Student: What surface does this nanobody cover on its target, a kinesin light chain from sordariomyceta? The target sequence is: MLTSIGNLASTFWKQGRWEEAEKLNIRVLEARKTKLGANHPDTLVSMGNLASTYRIQGRWKEAEKLEVQALEMSKMKLGTDHPDTLASMNDLAGIYWDSTRFEEAKTLMRHCVQLRGVRLGDKHLDYLSAAKTLARWES
The starting binder is: QVQLVESGGGLVQAGGSLRLSCAASGFTHPIDAMAWYRQAPGKEREWVAAIASESGSTKYADSVKGRFTISRDNAKNTVYLQMNSLKPEDTAVYYCYVLADGYYWGQGTQVTVSA

Co-folded model of the target and the binder:
């Protein structure tokens, strides 16, 4: 049931039905917190999904709250330079940028780019994506 | 190279109309959604309207409902914002925002509504 509800939320999100996706993502997030615990990787994915629905709507404080929680829990469970932790860092930097917190965004993205370079290498698509984003922000 | 080019801003009297355009080019991934944001001097940037690329679904901030219409030209990858019944509080820099393989901002176009 939770996987099927998550699939429907992703479909709604791509269709621009962000309020409907929000409702389903909240339901999935709360169910996963109860069943799996707040620090479980699947719970952290649900936090990221909900943060994305808030971000596209310009609800940056709500998105930030979730992504900060997801990042801190990911650091504790997976480590500070785990690919999933770096993905949360990248997304949080984007939220800072979208909300015009430019220096905070650049500082966090520089750290993300550095760690992705060390861990994944300078030909990895995730590294290249973050590096290109940072270059745009600093230009 | 991804480019977002906004146009159509300017000075208009209250009650007037403007049409903003944002032409998107250089995207190698499908565009999922396009939106307009605005930022008045001394205020936080705020969402105005959005349109989903596949469905054409639109959504509007309460402050502009019934006055603004977002639309898209599928052939030109261009989003429009038709702004009617303009008020001085609509004065702001209007920004194009595109969701594709990432999140992209245009440079902004100034709209000034005089009393």
């Amino acid at each position: 049931m939770l996987t099927s509800i998550g699939n429907l939320a992703s479909t709604f999100w791509k269709q621009g039905r962000w309020e409907e996706a929000e409702k389903l993502n909240i339901r999935v997030l709360e169910a996963r917190k109860t069943k799996l615990g707040a620090n479980h990787p699947d719970t952290l994915v649900s936090m990221g999904n909900l943060a994305s629905t808030y971000r596209i709507q310009g609800r940056w404080k709500e998105a930030e709250k979730l992504e900060v929680q997801a990042l801190e829990m990911s650091k504790m469970k997976l480590g500070t330079d785990h690919p999933d932790t770096l993905a949360s860092m990248n997304d949080l930097a984007g939220i800072y940028w979208d909300s015009t917190r430019f220096e905070e965004a650049k500082t966090l993205m520089r750290h993300c780019v550095q760690l992705r370079g060390v861990r994944l290498g300078d030909k990895h698509l995730d590294y290249l994506s973050a590096a290109k984003t940072l270059a745009r922000w600093e230009s | 190279q991804v480019q977002l080019v906004e146009s159509g801003g300017g000075l208009v009297q209250a009650g007037g109309s403007l049409r903003l355009s944002c032409a998107a080019s250089g995207f190698t991934h499908p565009i999922d959604a396009m939106a307009w944001y605005r930022q008045a001097p001394g205020k936080e940037r705020e969402w105005v309207a959005a349109i989903a690329s596949e469905s054409g679904s639109t959504k509007y901030a309460d402050s502009v409902k019934g006055r603004f219409t977002i639309s898209r030209d599928n052939a030109k990858n261009t989003v429009y914002l038709q702004m009617n019944s303009l008020k001085p509080e609509d004065t702001a820099v209007y920004y194009c925002y595109v969701l594709a393989d990432g999140y992209y901002w245009g440079q902004g176009t100034q709209v000034t509504v005089s009393a």

Tutor: It covers a mostly helical patch where tryptophans lie among charged and polar side chains, using both its CDR loops and its framework. Numbering runs sequentially along each chain rather than by an antibody scheme. All structures here are computed, and each mutation's effect is inferred from a predicted interface score, not measured. Each mutant is compared with the best design so far, the reference.

Student: What does L99K do in the binder's CDR3?

Tutor: It is predicted to boost binding, so this mutant becomes the reference. Leucine rests against target W13 and I56, whereas lysine keeps only W13. Its long chain may suit the ring while its charged tip tolerates water. Elsewhere, binder Y103 gains a hydrogen bond to target S52, and binder K59 shifts toward target W18, losing a hydrogen bond to target Q57, so the benefit may be indirect.

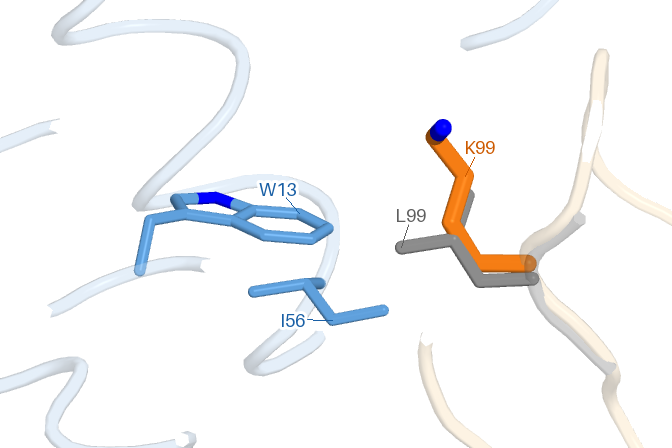
L99K beside target W13 and I56, with the old side chain gray, the new one orange and target residues blue. Dashes in these pictures mark polar contacts in a single prediction; some don't hold up in repeat predictions, and the text doesn't count them.

Student: And S57T in CDR2?

Tutor: Predicted affinity is about the same, and the serine stays. It only grazes target Q15 and G16, while threonine hydrogen-bonds to the Q15 backbone. A new hydrogen bond need not pay, perhaps because it replaces one to water.

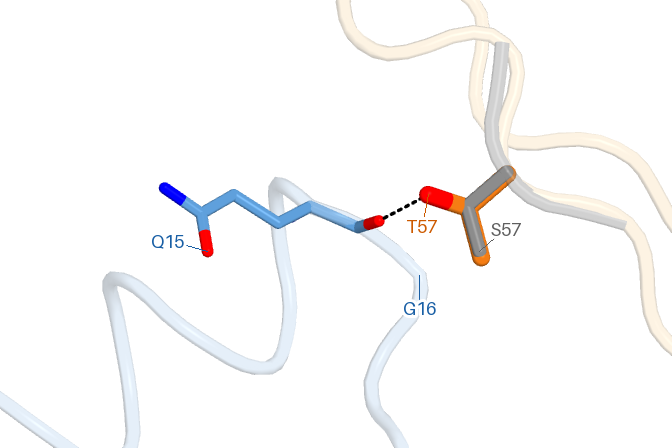
S57T with target Q15 and G16.

Student: What about D32S in CDR1?

Tutor: That is predicted to diminish binding. Aspartate lies against target K14 and forms a salt bridge with it; serine merely brushes target W13. Losing the negative charge near that lysine is a plausible cause.

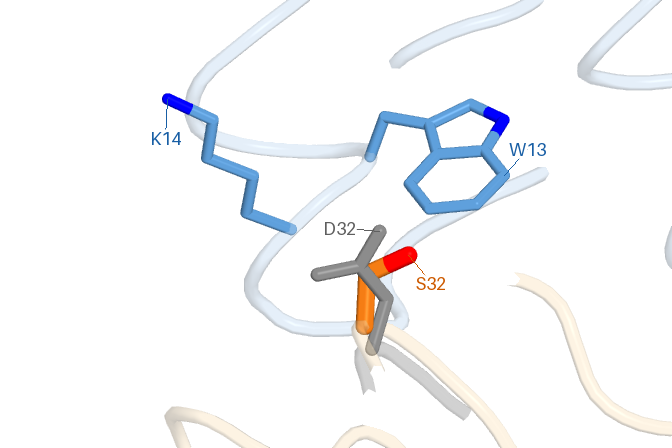
D32S with target W13 and K14.

Student: How does A100S in CDR3 fare?

Tutor: It is level with the reference by the score and is not kept. Neither alanine nor serine makes lasting contact with the target. Binder D32 picks up contact with target W13, to no evident benefit.

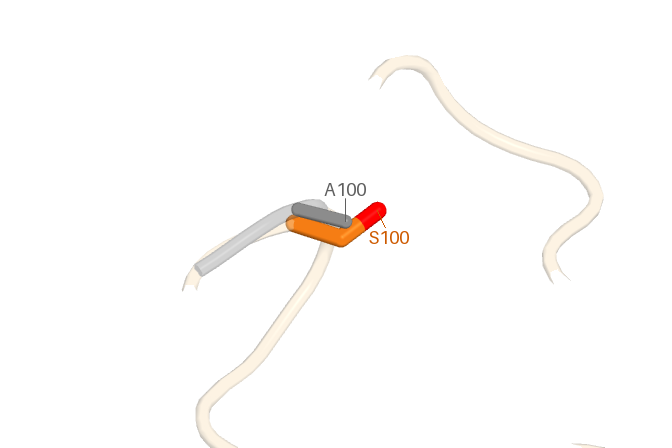
A100S, with no target residue near enough to draw.

Student: What happens with A52L in CDR2?

Tutor: Predicted affinity is lower. Alanine sits against target Q15, and leucine spreads over target K14, Q15 and G16. Its neighbours rearrange: binder A33 loses target W18, and binder W47 moves from target Q57 to W18. The extra bulk seems to disturb the surrounding fit, despite touching more of the target.

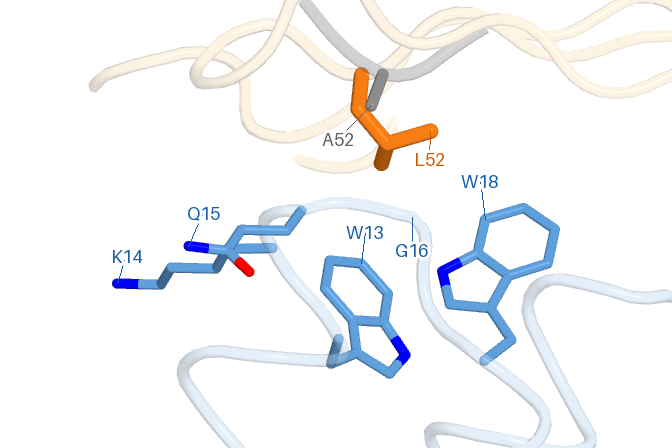
A52L with target W13, K14, Q15, G16 and W18.

Student: And A50E, also in CDR2?

Tutor: It is predicted to impair binding severely. Alanine nestles against target W18, but with glutamate the complex cannot be placed reliably, so the new contacts are unknown. A larger, charged group probably fits poorly against that ring, where it would have to shed water.

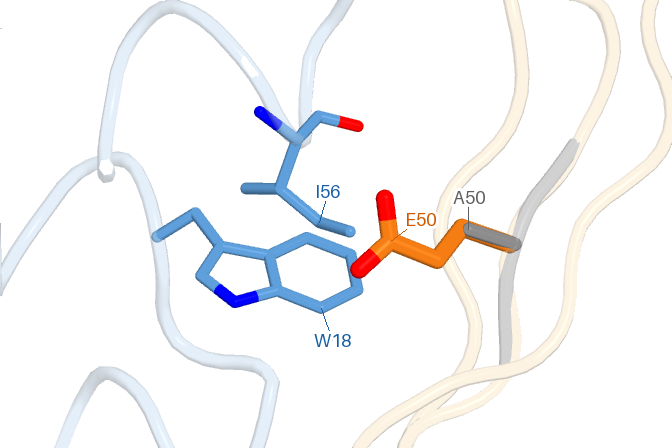
A50E laid onto the reference's pose, with target W18 and I56.

Student: What does D32E do in CDR1?

Tutor: Predicted binding is essentially unchanged, so aspartate remains. Glutamate leans on target W13 and lacks the salt bridge to target K14. Since serine does worse here, that particular bridge looks dispensable if a negative charge stays nearby or the W13 contact compensates.

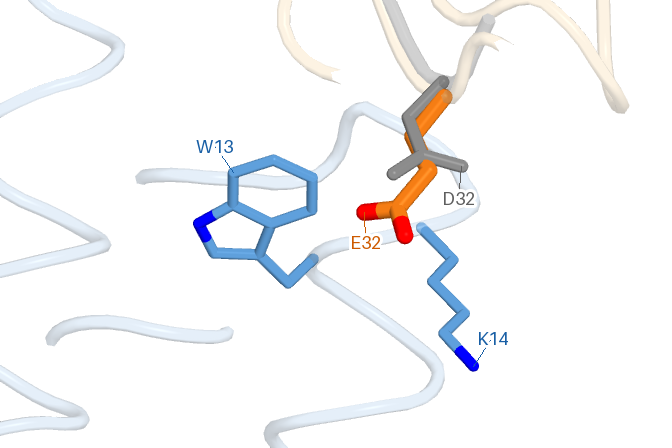
D32E with target W13 and K14.

Student: How about Y103K in CDR3?

Tutor: This mutant is far inferior by the score. Tyrosine hydrogen-bonds to target S52 and lies along target R55. The lysine version yields no trustworthy binding geometry, so I can only infer that removing the ring and hydroxyl, while putting a positive charge near an arginine, is costly.

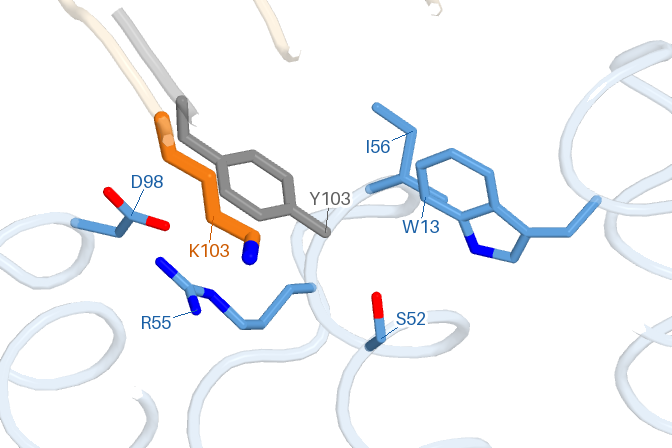
Y103K with target W13, S52, R55, I56 and D98.

Student: And its neighbour, Y104M?

Tutor: The mutation is predicted to diminish binding. Both tyrosine and methionine touch target R136, so the contacts alone don't explain it. An aromatic face may support arginine's flat, charged end better than a flexible chain does.

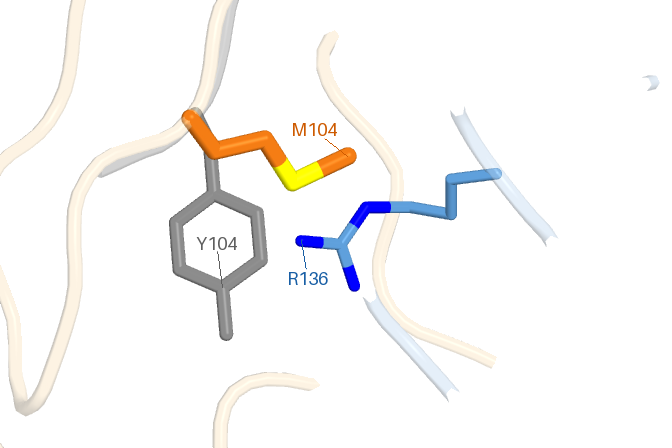
Y104M with target R136.

Student: What comes of G102D in CDR3?

Tutor: Predicted affinity is higher, and it joins L99K in the reference. Glycine has no persistent target contact, whereas aspartate hydrogen-bonds to target T133 and forms a salt bridge with target R136. The backbone of binder Y103 also gains a hydrogen bond to R136. The acid appears to anchor the loop at a complementary charge.

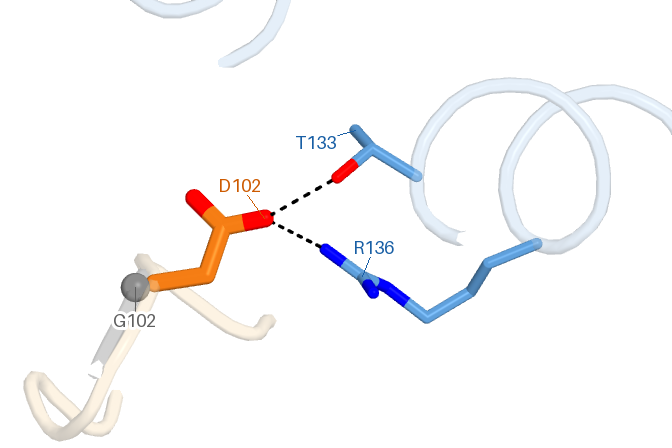
G102D with target T133 and R136.

Student: What about H29G in CDR1?

Tutor: It makes no clear difference by the score, and histidine is retained. Neither residue engages the target consistently. Binder K99 gains contact with target I56, without an apparent payoff.

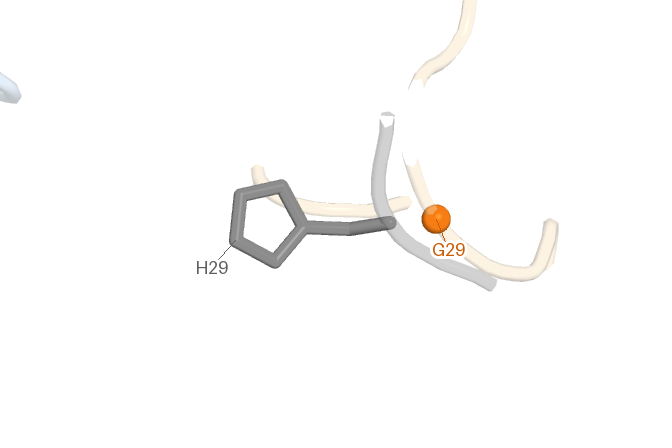
H29G, with no target residue close enough to show.

Student: And D101L in CDR3?

Tutor: It is predicted to impair binding. Aspartate only skims target K132, and leucine has no stable target contact. So small a change in contacts explains little, though the acid may offer longer-range attraction or favor the loop's shape.

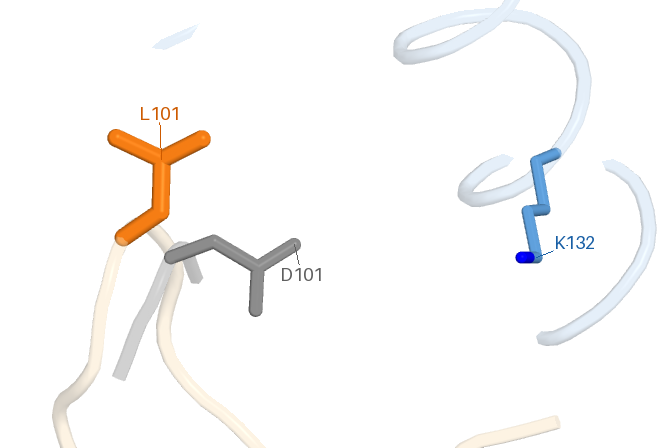
D101L with target K132.

Student: What does Y97S do at the start of CDR3?

Tutor: It is predicted to improve binding and is carried into the reference. Tyrosine touches and hydrogen-bonds to target D98, while serine makes no regular target contact. However, binder R45 now hydrogen-bonds to the D98 backbone, binder E44 forms a salt bridge with target K61, and binder K99 meets target I56. Binder Y37 loses its hydrogen bond to the backbone of target G58. Removing the ring may let the framework settle more favorably.

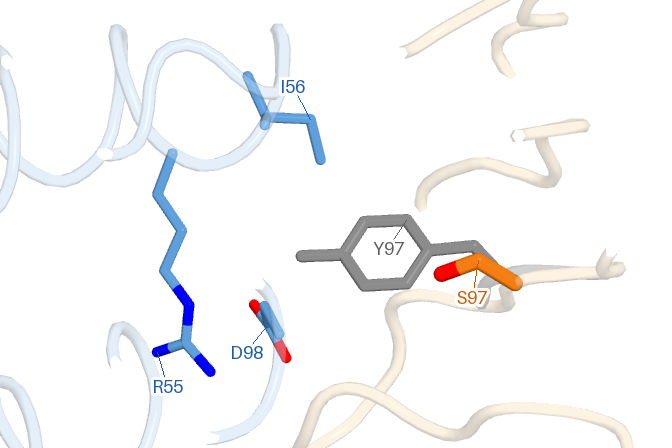
Y97S with target R55, I56 and D98.

Student: How does Y104T in CDR3 compare?

Tutor: Predicted affinity is much lower. Threonine gives up tyrosine's contact with target R136, and changes spread widely. Binder D32 loses its salt bridge to target K14, binder A33 leaves target W18, and binder Y37 leaves target G58. New contacts by binder W47 and K59 apparently don't compensate. Taken with methionine, this suggests that both reach and a ring matter here.

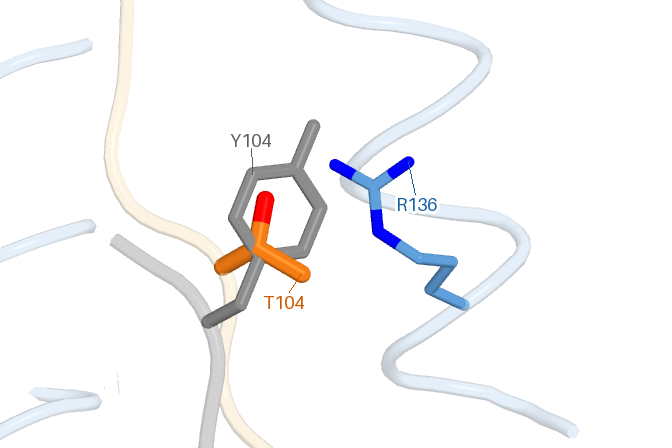
Y104T with target R136.

Student: And S55V in CDR2?

Tutor: It is inferior by the score. Serine sits against target Q15 and hydrogen-bonds to its backbone; valine has no hydroxyl and comes away from the target. The salt bridge from binder E44 to target K61 also disappears, along with contacts to target G58 and D98. The small polar residue probably helps hold the pose.

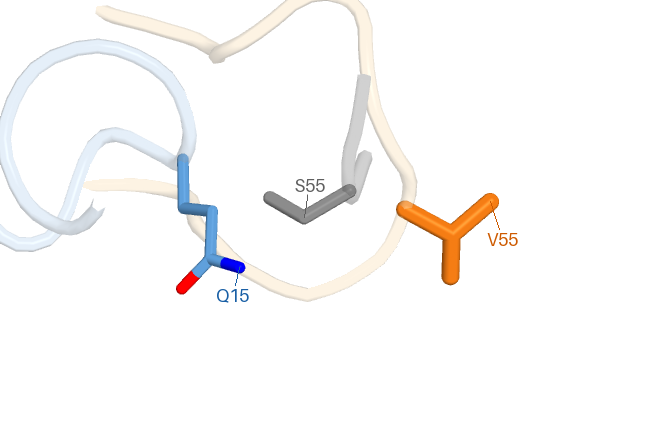
S55V with target Q15.

Student: Which design is best overall?

Tutor: The one combining L99K, G102D and Y97S. It is far superior to the start by the score and has a confidently predicted interface, though real binding is unknown. Its sequence is: QVQLVESGGGLVQAGGSLRLSCAASGFTHPIDAMAWYRQAPGKEREWVAAIASESGSTKYADSVKGRFTISRDNAKNTVYLQMNSLKPEDTAVYYCSVKADDYYWGQGTQVTVSA

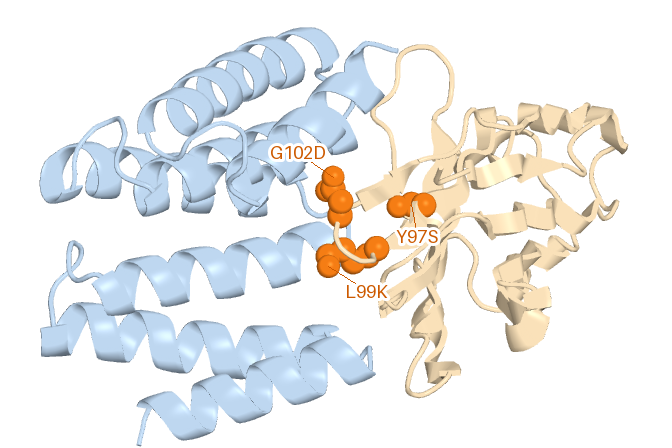
The final complex, with the target pale blue, the binder pale orange and side chains that differ from the start as orange spheres.

Student: So what does this target want from a binder?

Tutor: In CDR3, the predictions favor an acid at binder 102 for target T133 and R136, tyrosine at 103 along target R55, I56 and D98, and tyrosine at 104 against R136. They prefer lysine to leucine at binder 99, beside target W13, and small serine to tyrosine at 97, and they keep aspartate at 101.

In the other loops, they favor an acid at binder 32 near target W13 and K14, small residues at binder 50 and 52 facing target W18 and Q15, and serine at binder 55 for the Q15 backbone. Framework residues Y37, E44, R45, W47 and W105 cover the target from Q57 to K61 and around D98, but none is mutated here, so their preferences are untested.

The predictions argue against bulk or charge at binder 50, bulk at 52, hydrophobic replacements at 55 or 101, and giving up the acid at 32 or the tyrosines at 103 and 104.